# Minibinder design against a Terrabacteria transcriptional repressor

The target was a transcriptional repressor from the Terrabacteria group, possibly just one domain of it.

Target sequence: MLTGVSTATEASWTDHALRTLAGAGHRGSRPRTEVLEAVASLGCAMTAREIAELLRERGSTVGLASIYRALDLLDRLGLVHRMDVGEGVARYEPAYPSGEHHHHIVCDSCGDVVPFEDEALERAIDRLSKRVDFAIAAHDVTLHGECPVCRAAA

Starting binder: GKLTEADLKEIKAAIIEYLKKNKLKAKDFIKLLKALAKKLKKHGYDASEYAEEGIELIEKADDRKSAFRIFARYLMRMLRFVRFRMRERRRRQ

Structure prediction before any mutation:
Amino acid sequence: MLTGVSTATEASWTDHALRTLAGAGHRGSRPRTEVLEAVASLGCAMTAREIAELLRERGSTVGLASIYRALDLLDRLGLVHRMDVGEGVARYEPAYPSGEHHHHIVCDSCGDVVPFEDEALERAIDRLSKRVDFAIAAHDVTLHGECPVCRAAA
Amino acid sequence: GKLTEADLKEIKAAIIEYLKKNKLKAKDFIKLLKALAKKLKKHGYDASEYAEEGIELIEKADDRKSAFRIFARYLMRMLRFVRFRMRERRRRQ
């Protein structure tokens, strides 16, 4: 069974990010493009050092300073979520436009937050959008539950 | 490759069974995060920053319940990080 959702989501976010950068007057650069592609592919929130290691494994020569500068720019433009984890360290993940395929599951016990995508859910929201007397501009779905580790301690 | 996604599921299941059979304390949670990070690193997956974040928070925790919640969060974060890296490496092969 092929989901295909993460590849399509990467391309959609990348296109959005490129348009936003161009609209803000930023010319493309190879370091920035490589960071953009790494961020689009993230399956979890990562630090700049973790992103640097990912890029190195892909054969990139982009330096850590360039990665910080690119992430700072993406953050200022609202293209990433920046989560400060103390002592000057932050984790980053892509920030999707409203109505994109990126929702969250929250463990109410430990506070863990897991992104998810589901094509059937998006189709259901789409069908609902056609039945309501509203122009739907955005949606955001958060599921609440309990992760396996917390369930073991219940 | 040696470490598989099935191995990660087994590691998670083993830790969950251990939690069910034992009343662990903050020091035990710290030992588990350290041991997991060391094991993953031997297999080429450096999740040590996640482990260090969790350990620092557990050391500051006021009680066992808070320590367990931090442990649960960071155990899951470490496993998700490694699974992501496994899938990335397979895409590049």

All structures and binding effects below were computed, not measured.

## Step 1: Glu49Gln + Arg91Leu

These edits were predicted to be harmful. In the starting design, binder Glu49 (helix 3) hydrogen-bonded to target Thr47, and binder Arg91 (helix 4) formed a salt bridge with target Glu10. Leucine cannot replace that charge pair, but the variant had no reliable pose, so the cause remained open.

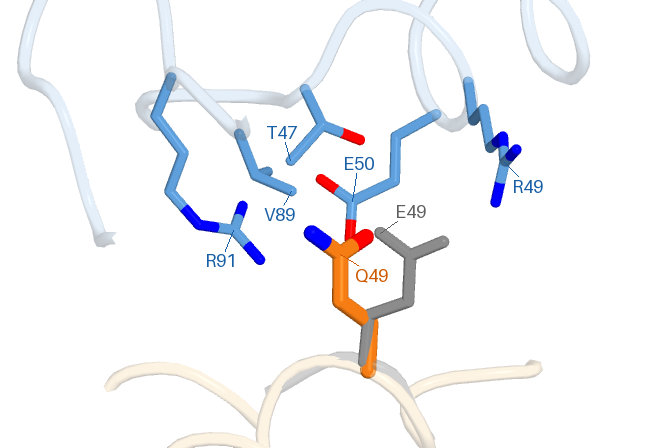
Glu49Gln overlaid on the earlier pose near target Thr47 and Glu50, with the old side chain gray, the new one orange and target residues blue. Only one of the repeated predictions is pictured each time, with dashes for its possible hydrogen bonds; the text follows the consensus of the predictions, so the two can differ.

## Step 2: Phe84Tyr + Glu88Asn

This pair was a predicted loss. On helix 4, binder Phe84 had covered target Ser41 through Cys44, Met46 and Leu54, while binder Glu88 paired with target Arg58. Adding a hydroxyl to a largely nonpolar contact and removing a charge were both plausible costs. No placement was convincing.

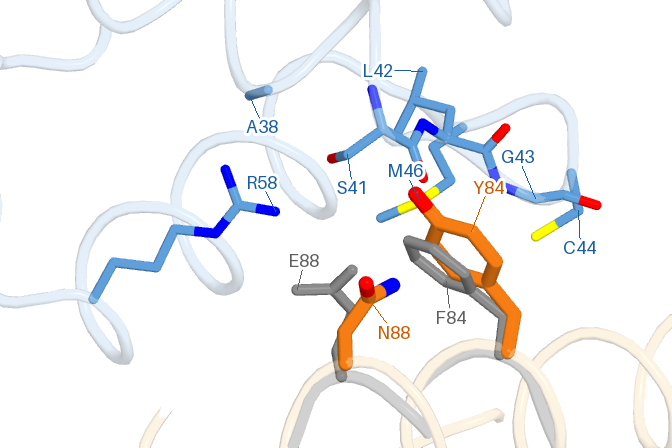
Phe84Tyr + Glu88Asn overlaid on the earlier pose, with target Leu42, Met46 and Arg58.

## Step 3: Tyr50Phe + Phe84Tyr

The variant was less likely to bind, by the model. Binder Tyr50 (helix 3) had hydrogen-bonded to target Arg91 and the Ala45 backbone, using a hydroxyl that phenylalanine lacks. The pose was again uncertain, and Tyr84, shared with step 2, was also suspect.

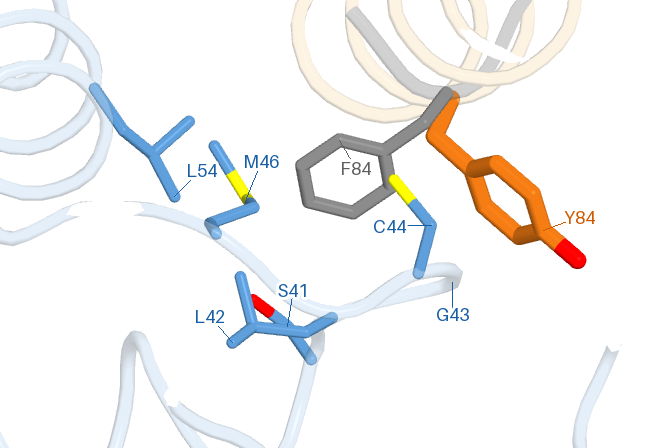
Phe84Tyr with target Leu42, Met46 and Leu54.

## Step 4: Ala26Gly + Phe84Leu

Predicted binding was improved, and this design became the baseline. Binder position 26 (helix 2) made no lasting target contact before or after. Leu84 covered less than the ring had, meeting target Leu42, Met46 and Glu50.

The binder shifted, bringing its Lys12, Leu19 and Tyr50 against target Val149, Ala152 and Arg49, respectively. Its Glu49 lost the bond to target Thr47 but also escaped the like charge of target Glu50. The smaller leucine may have allowed better seating, though neither edit was tried alone.

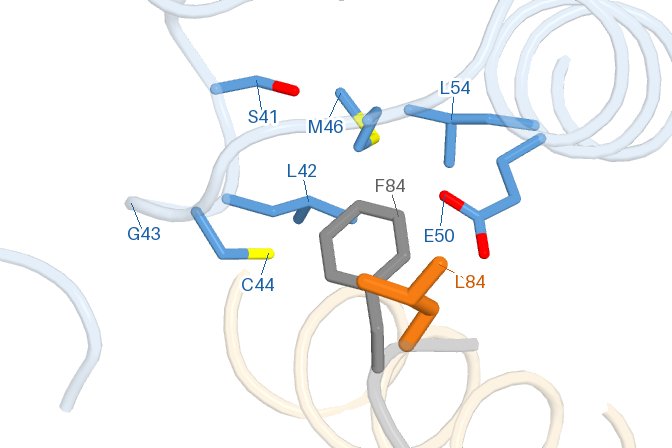
Phe84Leu with target Leu42, Met46, Glu50 and Leu54.

## Step 5: Arg80Tyr + Arg91Tyr

The predicted loss was large. In the baseline, binder Arg80 (helix 4) formed a salt bridge with target Glu50 and a hydrogen bond to the Ala45 backbone. A rigid, neutral ring might have fitted poorly there. Replacing binder Arg91 removed a positive charge near target Arg58, yet no dependable pose emerged.

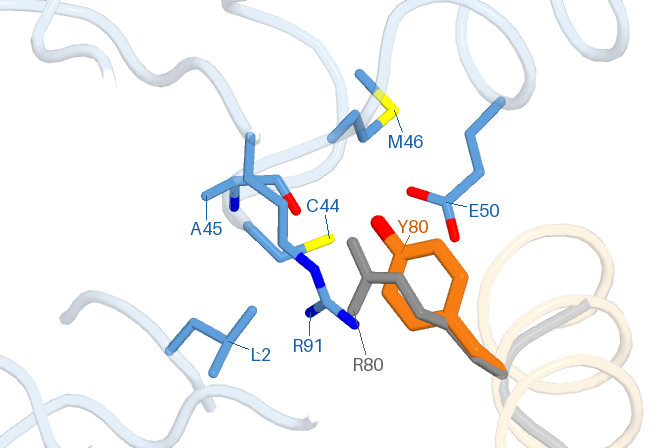
Arg80Tyr overlaid on the earlier pose, with target Ala45, Glu50 and Arg91.

## Step 6: Arg80Gln + Leu84Phe

This variant was expected to be a much weaker binder. Gln80 could not form the salt bridge with target Glu50, and Phe84 restored the bulk beside target Leu42 and Met46. With the complex poorly defined, the two effects could not be separated.

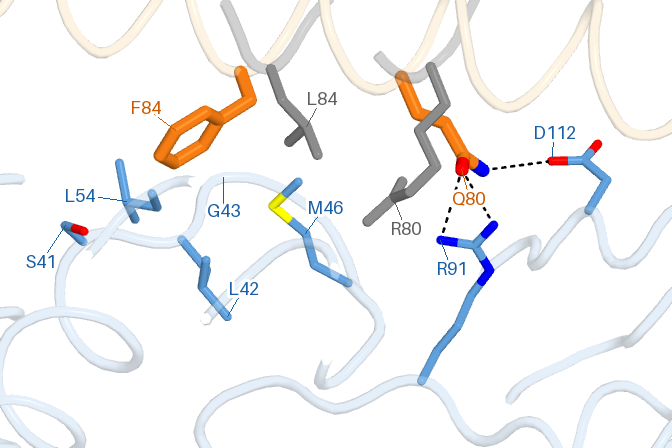
Arg80Gln + Leu84Phe with target Leu42, Met46, Leu54 and Arg91.

## Step 7: Lys12Tyr + Arg91Tyr

Predicted binding was reduced. Binder Tyr12 (helix 1) touched target Val149, as lysine had. Binder Tyr91 hydrogen-bonded to target Glu10 and lay against Ser41 and Arg58, while binder Arg80 lost its packing against target Glu50. These contacts did not clearly explain the decline. Since Tyr91 allowed a pose here, Tyr80 was the likelier disruption in step 5.

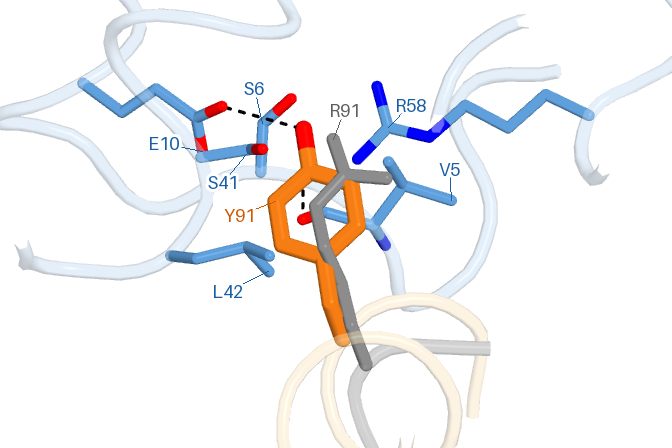
Arg91Tyr with target Glu10, Ser41 and Arg58.

## Step 8: Arg80Gln + Arg87Met

Together these edits were predicted to be harmless but no advance, so the baseline stayed. Binder Gln80 only grazed target Glu50 and its neighbors. Binder Met87 (helix 4) gave up a hydrogen bond to the target Leu42 backbone but packed against Leu42 and Cys44. Binder Lys12 gained a salt bridge with target Asp112. Arg80 was thus replaceable here, which cast suspicion on Phe84 in step 6.

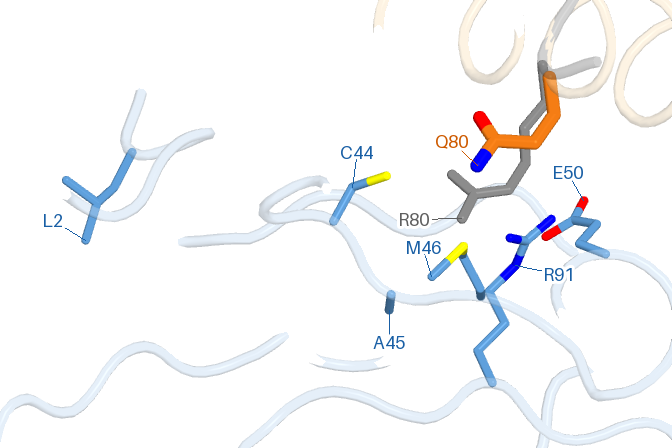
Arg80Gln with target Cys44, Ala45, Glu50 and Arg91.

## Step 9: Met76His

This edit was a predicted gain and was carried forward. On helix 4, binder Met76 had rested against target Cys110, Asp112 and Val149. Histidine kept the last two contacts and added a hydrogen bond to Asp112. A polar ring probably suited this border between an acidic and a nonpolar residue. Binder Arg69 also took over from Arg73 in bonding to the target Ser109 backbone.

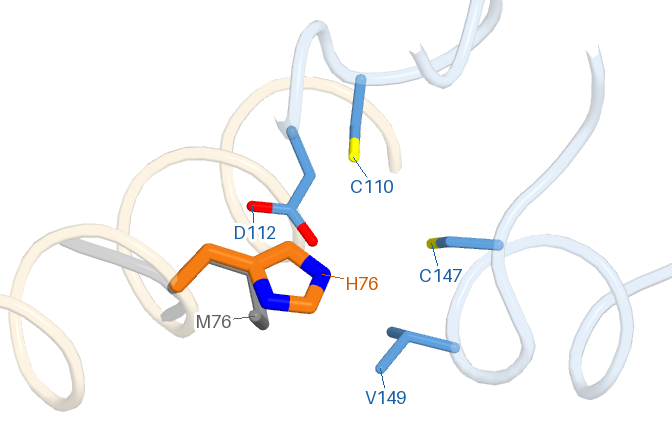
Met76His with target Cys110, Asp112 and Val149.

## Step 10: Leu84Arg + Glu88Arg

The model made this variant far less likely to bind. Binder Arg84 put a charge where leucine had met target Leu42 and Met46. Binder Arg88 replaced the acidic partner of target Arg58 with a like charge. Either could explain why no credible pose was found.

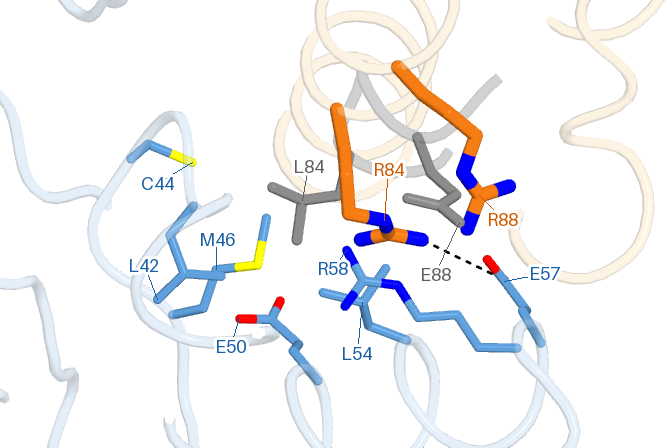
Leu84Arg + Glu88Arg with target Leu42, Met46, Leu54 and Arg58.

## Step 11: Arg87Leu

Predicted binding was essentially unchanged, and the baseline was kept. Binder Leu87 lost arginine's hydrogen bond to the target Leu42 backbone and its contact with Cys44, but packed against Met1 and Leu42. As in step 8, nonpolar contact seemed an adequate substitute.

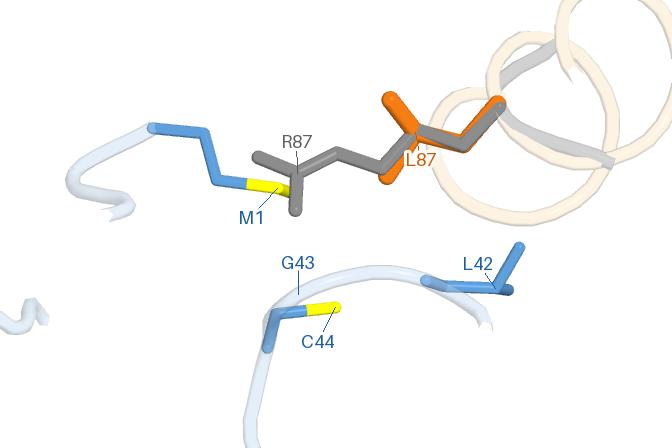
Arg87Leu with target Met1, Leu42 and Cys44.

## Step 12: Arg73Glu + Arg80Glu

The two reversals were predicted to be very harmful. On helix 4, binder Arg73 had paired with target Glu87 and bonded to the Cys110 backbone, while binder Arg80 paired with target Glu50. The variant could not be placed reliably, probably because acids would now face acids.

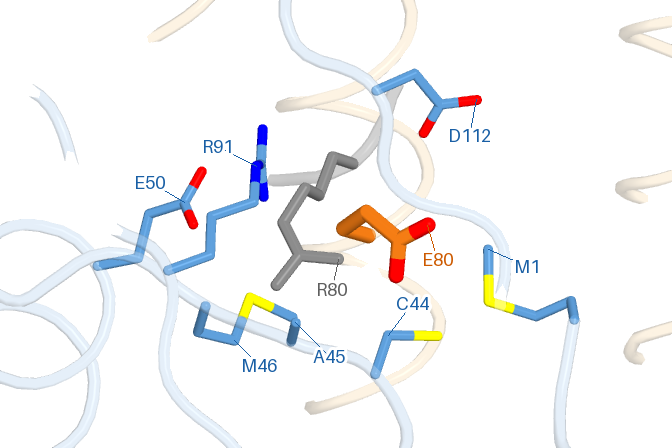
Arg80Glu with target Ala45, Glu50 and Arg91.

## Step 13: Phe68Gln + Leu84Tyr

Predicted binding was sharply reduced. Binder Phe68 (helix 4) had packed against target Val149, Cys150 and Ala153. Glutamine kept Ala153 and bonded to the Cys150 backbone. Binder Tyr84 left target Leu42 and Met46 for Ser41, Leu54 and a hydrogen bond to Arg58. The pose moved, and binder Tyr50 lost its bonds to target Arg49 and Glu53. The new hydrogen bonds apparently did not repay these losses.

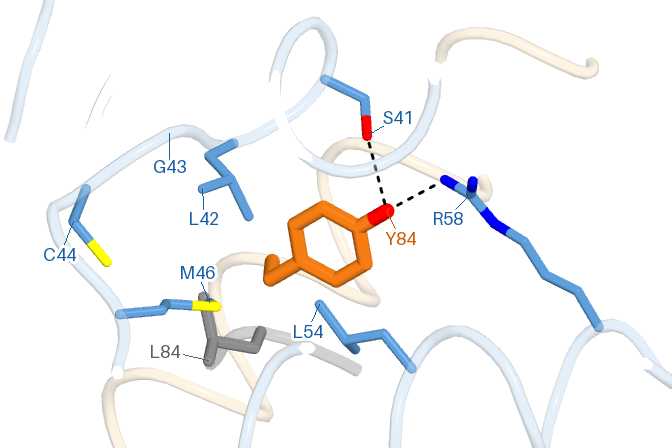
Leu84Tyr with target Ser41, Leu42, Met46, Leu54 and Arg58.

## Step 14: Glu49Asp + Arg69Ser

A weaker binder was expected from this pair. Binder Glu49 had only brushed target Arg49, and the shorter aspartate made no steady contact. On helix 4, binder Ser69 retained the hydrogen bond to the target Ser109 backbone but lost arginine's packing there. Reach may have mattered at either site.

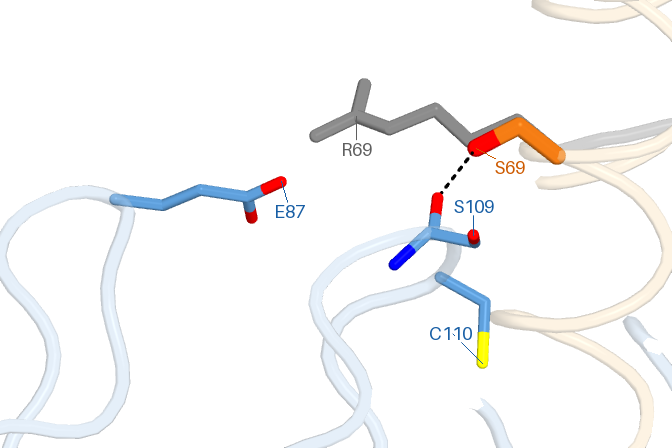
Arg69Ser with target Glu87, Ser109 and Cys110.

## Step 15: Phe68Ile + Ile70Ala

These edits were predicted to be helpful and formed the new baseline. Binder Ile68 kept target Cys150 and Ala153 but released Val149. Neighboring position 70 had no steady target contact in either form.

Binder Leu19 and Phe29 now packed against target Ala153, and binder Arg64 bonded to its backbone. Smaller side chains may have let this end of the target settle closer, though neither edit was isolated. The gain came despite binder His76 losing its hydrogen bond to target Asp112.

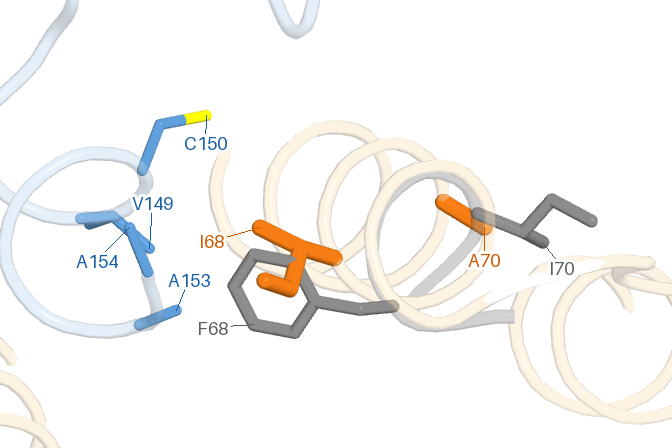
Phe68Ile + Ile70Ala with target Val149, Cys150 and Ala153.

## Step 16: Ile16His

This single edit brought a large predicted loss. Binder Ile16 (helix 1) had packed against target Pro148 and Val149, whereas histidine reached only Pro148. Binder Lys20 also lost target Ala152, although binder Arg64 gained a bond to the target Ala154 backbone. A flat, polar ring probably suited this nonpolar patch poorly.

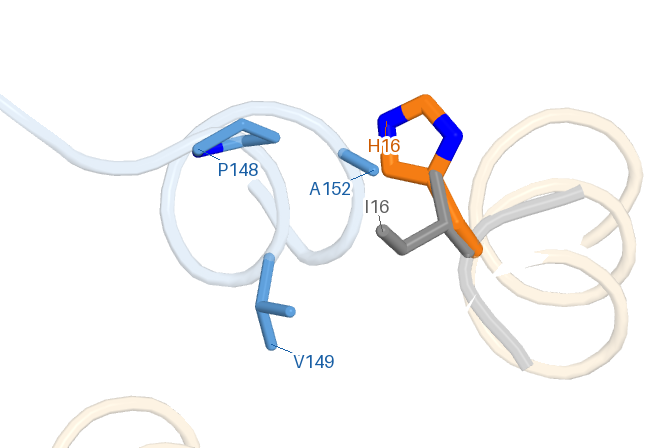
Ile16His with target Pro148, Val149 and Ala152.

## The final design

The best design came from step 15 and carried Ala26Gly + Phe68Ile + Ile70Ala + Met76His + Phe84Leu. It had a confidently modelled interface and was predicted to bind far better than the start.

Final binder: GKLTEADLKEIKAAIIEYLKKNKLKGKDFIKLLKALAKKLKKHGYDASEYAEEGIELIEKADDRKSAIRAFARYLHRMLRFVRLRMRERRRRQ

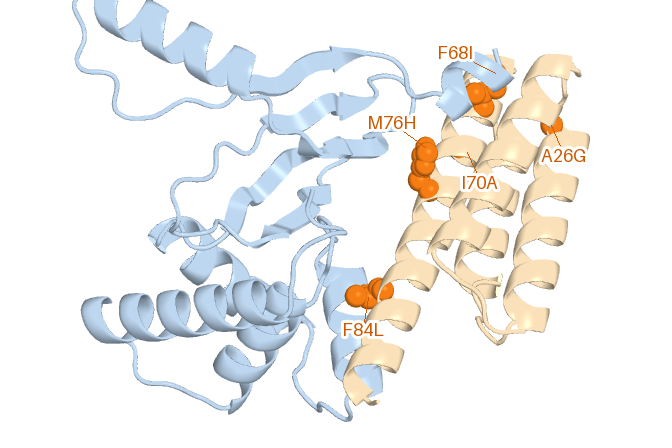
The final complex, with the target pale blue, the binder pale orange and side chains that differ from the start as orange spheres.

## What the target wants

The predictions favored nonpolar packing at two patches. Target Pro148 through Ala153 was covered by binder Ile16, Leu19, Phe29, Ile68, Phe71, Ala72 and Leu75, with histidine preferred to methionine at position 76, beside target Asp112. Target Leu42, Met46 and Leu54 met binder Leu84. Designs with medium-sized aliphatic side chains at 16, 68 and 84 fared best.

Around these patches, the favored design matched charges: binder Arg73 with target Glu87, Arg77 and Arg80 with target Glu50, Arg85 with target Glu57, and Glu88 with target Arg58. Binder position 87 tolerated leucine, and also methionine alongside Gln80.

The predictions argued against histidine at binder position 16. They also disfavored tyrosine or arginine at 84, glutamine at 68 and charge reversals at 73, 80 and 88, though these were tried only in pairs.